Q: Which surface of the target does this binder cover? The target is an alkaline proteinase inhibitor/outer membrane lipoprotein Omp19 domain-containing protein from Ciceribacter, and the binder is a 64-residue minibinder.
Target sequence: MTPGRLIPASASRIAWFLFAMTITLLSAKAAGAGPEQFVGRWNVQSGGTGECTVELRSERNDGRFVARATACTGALASVRAWKPVPRGLSLLGRDETVIVTFEPVRGILFGRLVDGTLVAMRRMHD
Starting binder sequence: QEELLKKKLKKKIIENIYQNFKELIKAFAKMTGNGGFQGDPEEEQDAILKIFQKVQKEFKKFAQ

Backbone model:
């Protein structure tokens, strides 16, 4: 008597359902994973009084992610939204005007304002 | 006309400095291993930001 038998068709269908359910959950998380890596609060290292922060939120307004600048001056004070771009993200003003485009390097966001000013943002860890 | 040429040259120098800074940081990251941190990530970020602050200061002097 051989104890080895083929897996019944019903057990194979159950394994297929469990596998498909796992893939679906992973796919849904990946598909629902927007650019959450940037969501949070960032301290801006632009030359100024030093307390300028930008909050990047996951909620949307008119198809754009919400951003809020606090204690910022100049062009950064106009930040209202943000969007992901292939190499990082862009901060947007009220009229969808791009204020700065950031590229991440080692967890720091680097960019330039329109006037050429160098800007860096570091994630705040409270 | 001479002012315009100086302005164009300054803009090119500033852009070149920024591109060189980006390449330097990428090279630094590559030298410290598999594109990752060899120790405390915060210490690496502090080092990078010190370099950035020095470059930013030179930009300020040059742009004025």
């Amino acid at each position: 008597m051989t104890p080895g038998r083929l897996i019944p068709a019903s057990a194979s269908r159950i394994a297929w359902f469990l596998f498909a359910m796992t893939i679906t959950l992973l796919s849904a998380k990946a598909a629902g994973a927007g650019p959450e890596q940037f969501v949070g609060r960032w301290n801006v290292q632009s030359g100024g009084t030093g307390e300028c922060t930008v909050e990047l939120r996951s909620e949307r307004n008119d198809g754009r992610f919400v951003a809020r600048a606090t204690a910022c001056t100049g062009a950064l004070a106009s930040v209202r939204a943000w969007k992901p771009v292939p190499r990082g993200l862009s901060l947007l003003g009220r009229d969808e005007t791009v204020i700065v485009t950031f590229e991440p390097v080692r967890g720091i966001l680097f960019g330039r304002l329109v006037d050429g000013t160098l800007v860096a943002m570091r994630r705040m860890h409270d | 006309q001479e002012e315009l040429l100086k302005k164009k040259l300054k803009k090119k120098i500033i852009e070149n400095i920024y591109q060189n800074f980006k390449e330097l940081i990428k090279a630094f990251a590559k030298m410290t291993g598999n594109g990752g941190f060899q120790g405390d990530p915060e210490e690496e970020q502090d080092a990078i930001l010190k370099i950035f602050q020095k470059v930013q200061k030179e930009f300020k002097k040059f742009a004025q």

A: It covers a patch made mostly of β-strands, with a greasy middle and a charged rim. The target's V105, I108, F110, L118, V119 and A120 supply the nonpolar part; its E103, R106, R112 and R122 supply the charge. Two binder helices lie on it. Helix 1 brings E15, Y18, F21, K22, I25, K26 and A29, while helix 2 brings E42 through F59. The structures and binding effects discussed here are all calculated, not measured, so whether any of these designs really binds is unknown.

Q: Start in helix 2, with F52M. What does F52 do, and what happens with methionine there?

A: F52 lies against the target's F110, L118, V119 and A120, in the greasy middle. The swap is predicted to be damaging, so the starting design remains the baseline. The model doesn't place M52 with confidence, so its contacts are unclear. A likely reason is that methionine, though nonpolar, lacks the flat aromatic ring.

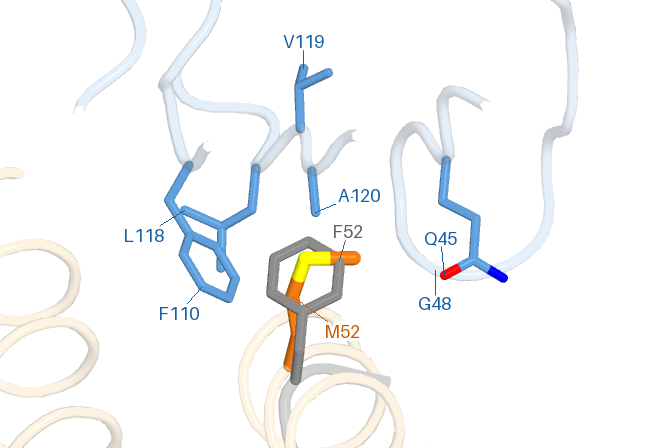
Close-up of F52M, with the old side chain in gray, the new one in orange and target residues including F110, L118, V119 and A120 in blue. In every panel, a dashed line is a polar contact in that particular model; the text goes by what most predictions agree on, which may be fewer bonds.

Q: The second trial pairs G33A in the loop with L49M in helix 2. What do those residues touch?

A: G33 has no steady contact with the target; L49 packs against the target's Q45, I108 and R122. The pair is predicted to be tolerated, with computed binding about level, and the baseline doesn't change. A33 only grazes the target's R106. M49 rests on I108 and A120, and the binder's Q53 gains a hydrogen bond to the target's Q45, while K26 loses its salt bridge with E103. These gains and losses may roughly cancel.

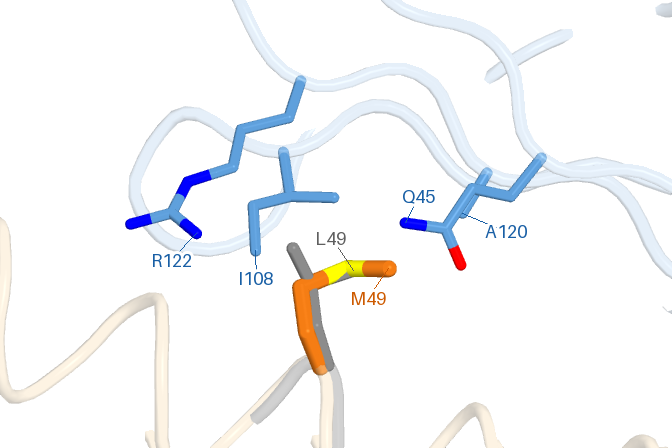
Close-up of L49M, with the target's Q45, I108, A120 and R122.

Q: Next is F37Y/F52L: one swap in the loop, one back at the helix 2 phenylalanine. How does that do?

A: F37 makes no steady target contact, whereas F52 still covers F110, L118, V119 and A120. Computed binding goes down by a wide margin, and the double swap is dropped. Neither new side chain is placed reliably. Losing the ring at 52 may contribute, but this trial can't divide the blame between the two positions.

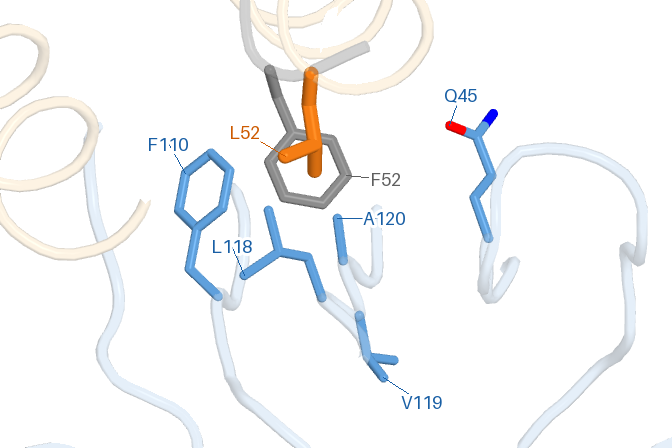
Close-up of F52L, with the target's Q45, F110, L118, V119 and A120.

Q: What if position 52 keeps an aromatic ring but a larger one, as in F52W?

A: The residue being replaced is the same phenylalanine on F110, L118, V119 and A120. F52W ranks worse than the baseline, which therefore stands. The position of W52 is uncertain in the model. Since tryptophan is both aromatic and largely nonpolar, its extra bulk is the plausible problem.

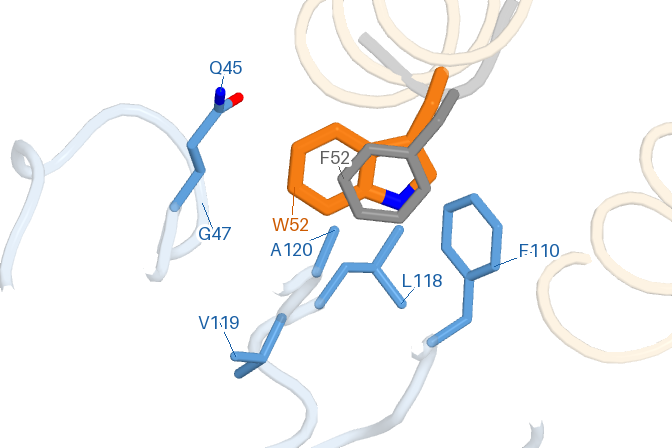
Close-up of F52W, with target residues including F110, L118, V119 and A120.

Q: Now L49R, in helix 2. Could a positive charge work there?

A: L49 touches the target's Q45, I108 and R122. The arginine is predicted to destabilize the complex badly, and the baseline keeps its leucine. No trustworthy placement emerges for R49. The chemistry offers a simple inference: a positive charge is brought to a spot beside greasy I108 and the target's own positive R122.

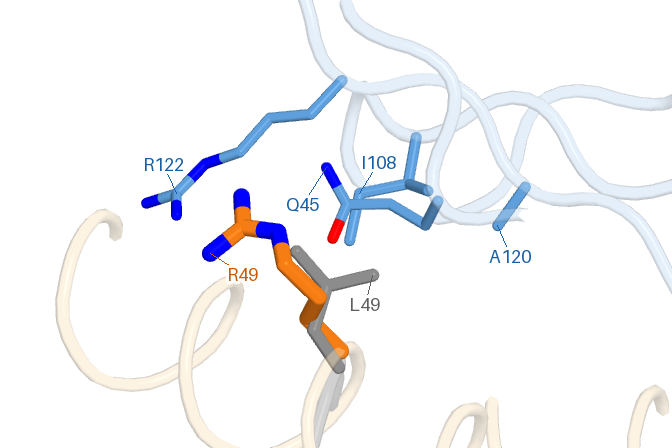
Close-up of L49R, laid onto the earlier design's pose, with the target's Q45, I108, A120 and R122.

Q: Back to position 52 with F52H, a smaller and more polar ring. What is the prediction?

A: The phenylalanine's neighbors are again F110, L118, V119 and A120. With histidine the complex is predicted to bind worse, and F52 stays. The new ring's position is not settled. Histidine keeps aromaticity but adds polarity, which probably suits this nonpolar pocket poorly.

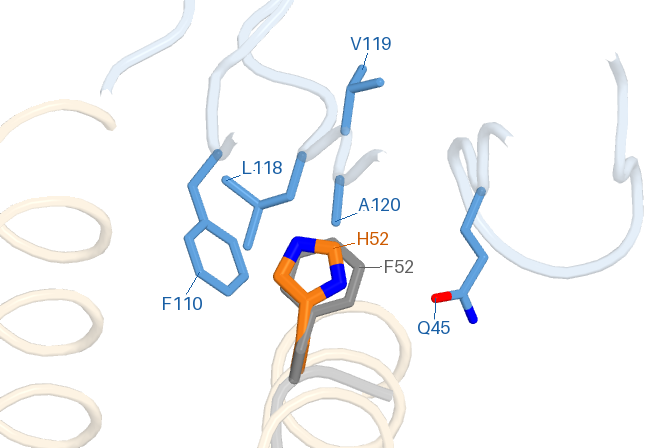
Close-up of F52H, with the target's Q45, F110, L118, V119 and A120.

Q: Move to helix 1 and Y18M. What is the tyrosine doing?

A: Y18 packs over the target's G111, R112 and L118. Replacing it is predicted to be damaging, and the baseline holds. The model is unsure where M18 goes. Methionine is nonpolar but not aromatic, so the missing ring is a reasonable suspect.

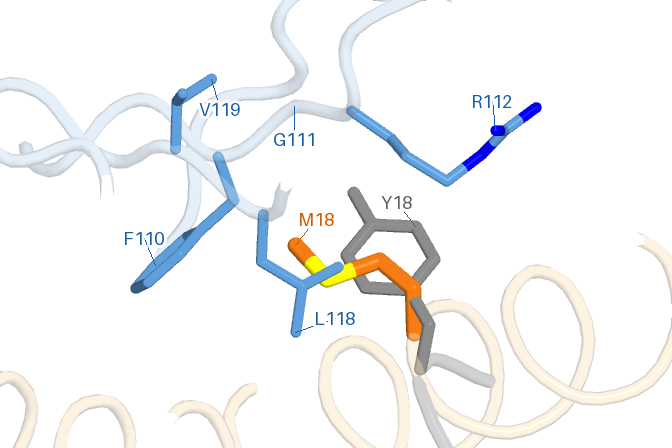
Close-up of Y18M, with the target's F110, G111, R112, L118 and V119.

Q: F52L turned up earlier beside F37Y. What does it do alone?

A: Alone, it removes the phenylalanine from F110, L118, V119 and A120 and leaves the loop as it was. It ranks worse than the baseline, though not by the wide margin of the double swap. L52 has no dependable placement. Leucine is greasy but smaller and without a ring, which may leave this patch less well covered.

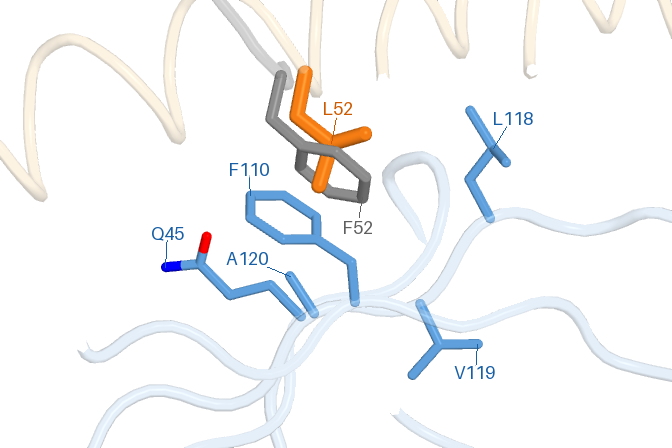
Close-up of F52L, with the target's Q45, F110, L118, V119 and A120.

Q: Then E44P, near the start of helix 2. What is at stake?

A: E44 packs on the target's R106 and forms a salt bridge with it. Computed binding goes down with proline, so the glutamate is kept. P44 can't be placed with any certainty. Proline has no charge to offer R106, which is probably enough to explain a loss.

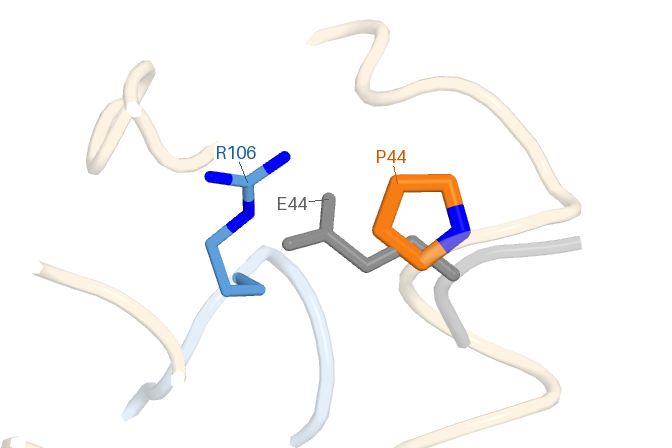
Close-up of E44P, with the target's R106.

Q: What about L49M without the loop swap that came with it before?

A: L49 starts from its contacts with the target's Q45, I108 and R122. The lone swap is predicted to be neutral, and the baseline retains leucine. M49 packs on Q45, I108 and A120, and the binder's Q53 again gains a hydrogen bond to the target's Q45. One nonpolar side chain stands in for another, which fits the level result.

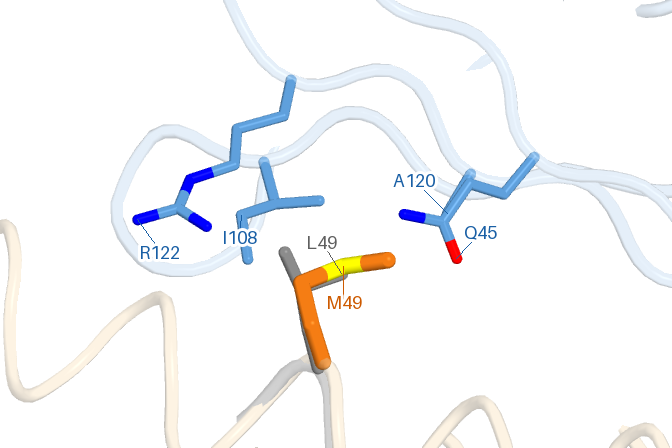
Close-up of L49M, with the target's Q45, I108, A120 and R122.

Q: Y18D puts a negative charge in helix 1, near the target's R112. Does that help?

A: Y18 covers G111, R112 and L118 with its ring. Aspartate is predicted to bind worse, and the baseline still carries tyrosine. D18 isn't confidently positioned, so no salt bridge with R112 can be claimed. The swap gives up a large aromatic surface for a small charged group, a likely cost beside L118.

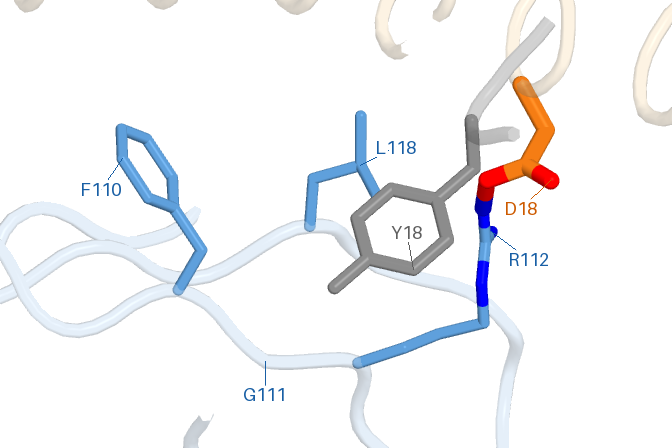
Close-up of Y18D, with the target's F110, G111, R112 and L118.

Q: Next, E42R/F52T changes two helix 2 residues together. What did each contribute?

A: E42 makes a hydrogen bond to the target's R122 through its backbone; F52 packs on F110, L118, V119 and A120. Together the swaps are predicted to destabilize the complex, and neither is carried forward. Both new side chains are poorly resolved. Threonine is small and rather polar for the greasy patch, and R42 puts positive charge near R122, but the shares can't be separated.

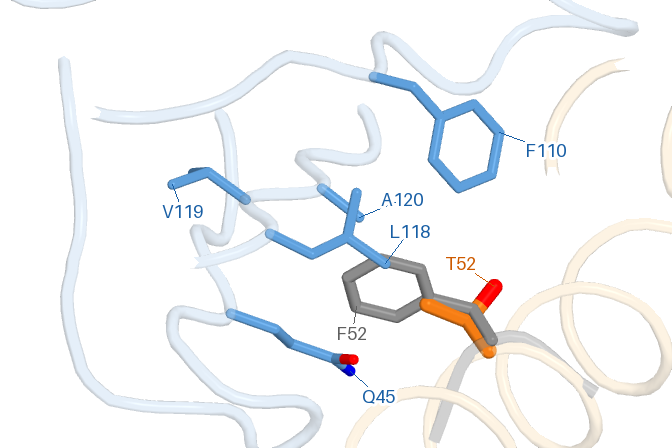
Close-up of F52T, with the target's Q45, F110, L118, V119 and A120.

Q: F59V trims a phenylalanine near the end of helix 2. What happens there?

A: F59 packs on the target's L118. The swap is predicted to be advantageous, and F59V becomes the new baseline. V59 still reaches L118. Elsewhere, E15 now packs on R112 and Y18 on F110, while A29 loses its backbone hydrogen bond to R106 and E44 its packing there. Perhaps a smaller nonpolar group is simply sufficient here; the contacts don't fully explain the gain.

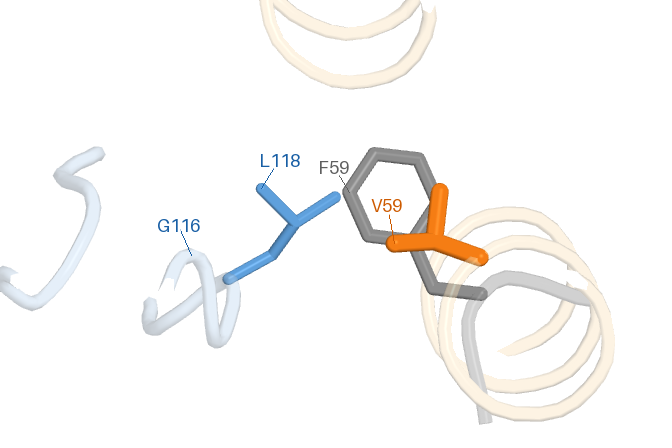
Close-up of F59V, with the target's G116 and L118.

Q: With that in place, Q56V swaps a polar helix 2 residue for a greasy one. What does Q56 do?

A: In this baseline its side chain hydrogen-bonds to the backbone of the target's Q45 and L118, and it packs on L118. Q56V ranks worse, and glutamine remains. V56 touches G47 and L118, and K60 picks up contacts with G47, yet V59 loses L118. Valine can't make the side-chain hydrogen bonds, a probable cost that the new contacts don't seem to repay.

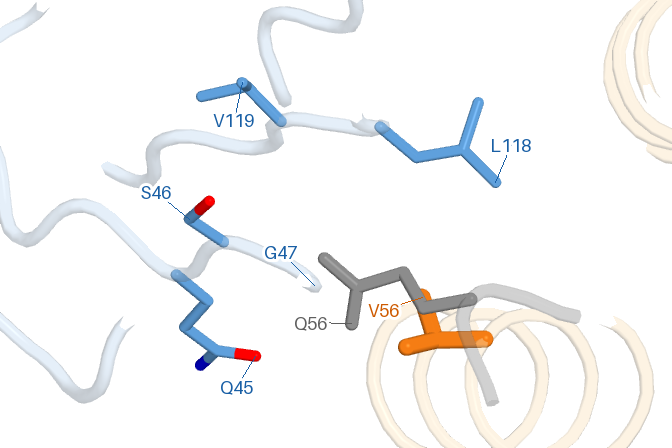
Close-up of Q56V, with the target's Q45, S46, G47, L118 and V119.

Q: G36Y lies in the loop. Does the glycine touch the target at all?

A: No, it has no steady contact. Even so, computed binding goes down, and the baseline keeps G36. Y36 finds no steady contact either, but the whole pose shifts, and Y18 loses its packing on F110 and its hydrogen bond to that residue's backbone. Why a loop swap should do this isn't clear from the contacts.

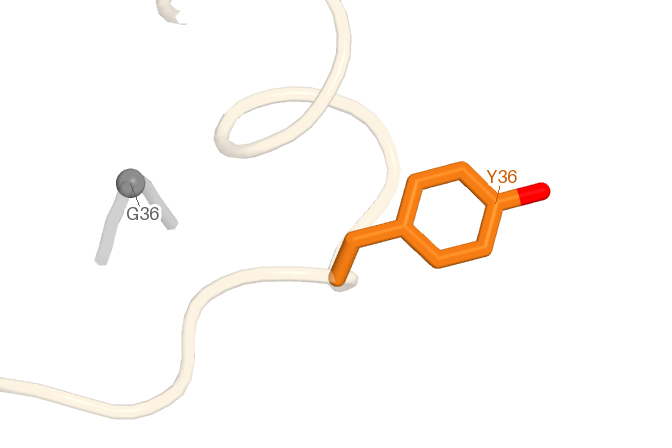
Close-up of G36Y, with the old binder laid onto the new pose and no target residue near enough to be drawn.

Q: Back in helix 1, Y18F removes only the tyrosine's hydroxyl. What is being given up?

A: Y18 now hydrogen-bonds to the backbone of the target's F110 and G111 and packs on F110, G111, R112 and L118. Without the hydroxyl, the design is predicted to bind better, and Y18F joins the baseline. F18 keeps all four packing contacts, and K22 gains one with V105. The ring seems to matter more than the hydroxyl, perhaps because a fully nonpolar ring suits this surface.

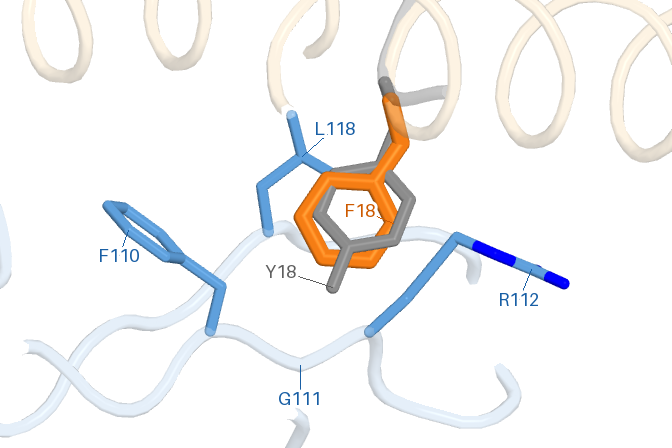
Close-up of Y18F, with the target's F110, G111, R112 and L118.

Q: The next trial joins K26R in helix 1 to L49M in helix 2. How do they fare on this baseline?

A: K26 has a salt bridge with the target's E103 and packs on V105, with the target's positive R87 nearby; L49 packs on Q45 and I108. The pair is predicted to stabilize the complex, and both swaps enter the baseline. R26 keeps E103 and V105. M49 touches Q45, I108, A120 and R122, and E42 gains a salt bridge with R122. The broader contact at 49 may help, but L49M alone was neutral on an earlier baseline, so the credit stays shared.

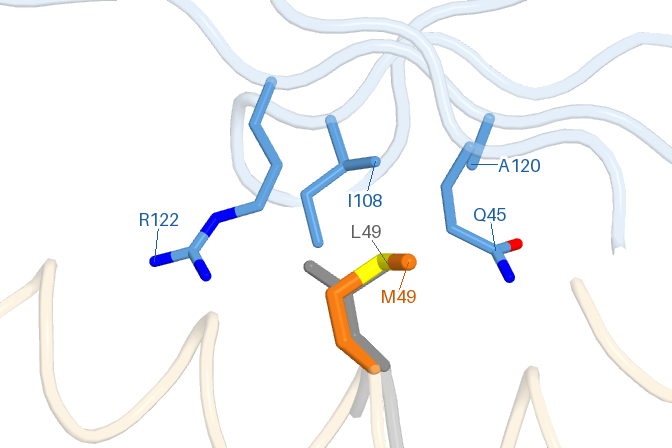
Close-up of L49M, with the target's Q45, I108, A120 and R122.

Q: Could Q56R keep a polar group at that helix 2 position?

A: Q56 hydrogen-bonds to the backbone of the target's L118. Arginine is predicted to be severely damaging, and the baseline stays put. R56 makes no steady contact and the pose shifts; E15 loses its packing on R112, E42 its salt bridge with R122, and M49 its contact with Q45. Arginine's greater size and charge are the likely trouble, since it can still hydrogen-bond.

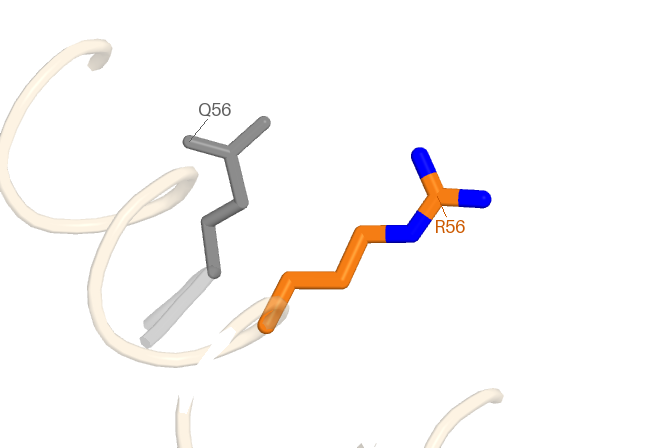
Close-up of Q56R, with the old binder laid onto the new pose and no target residue near enough to be drawn.

Q: And D46L/Q56I, which makes two helix 2 positions greasy?

A: D46 has a salt bridge with the target's R122, and Q56 its hydrogen bond to L118's backbone. The double swap ranks far worse, so the baseline is unchanged. Neither new side chain is confidently placed. Both replacements lack the polar groups behind those contacts, a plausible cause, though the trial can't say which loss weighs more.

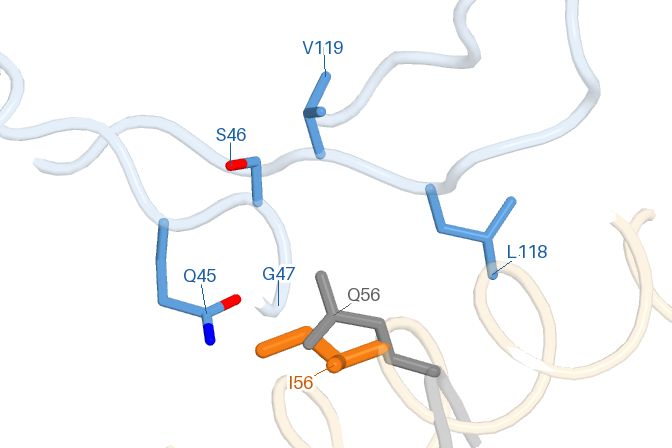
Close-up of Q56I, laid onto the earlier design's pose, with the target's Q45, S46, G47, L118 and V119.

Q: Which design ends up best?

A: The one carrying Y18F, K26R, L49M and F59V, which is predicted to bind far better than the start.
Final binder sequence: QEELLKKKLKKKIIENIFQNFKELIRAFAKMTGNGGFQGDPEEEQDAIMKIFQKVQKEVKKFAQ

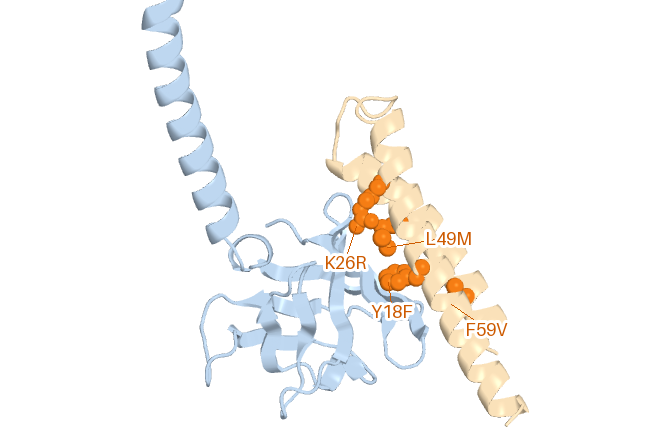
The whole final complex, with the target in pale blue, the binder in pale orange and the side chains that differ from the start as orange spheres.

Q: So what does this target want from a binder?

A: The predictions favor aromatic, nonpolar side chains on the greasy strands. At 52, phenylalanine outranks every replacement tried: methionine, leucine, tryptophan and histidine alone, and threonine alongside E42R. At 18 a ring also looks important, with phenylalanine ahead of tyrosine, and methionine and aspartate both falling behind tyrosine. Position 59 prefers the smaller valine to phenylalanine against L118.

Position 49 wants a nonpolar side chain: leucine and methionine are close, while arginine is strongly disfavored. Position 56 favors glutamine, which can hydrogen-bond to the target's backbone. Valine and arginine both rank lower there, and isoleucine was tried only alongside D46L.

Around the rim, charge should oppose charge. The modelled interface pairs binder acids E15, E42, E44 and D46 with the target's arginines, and K22 and R26 with its E103. The evidence is uneven: E44P alone is unfavorable, but E42 and D46 were changed only in company, K26R came with L49M, and E15 and K22 were never changed.

The things to avoid are polar or poorly sized groups at 52, positive charge at 49, and the loss of glutamine at 56. The loop deserves caution too, since G36Y is predicted to weaken binding without touching the target.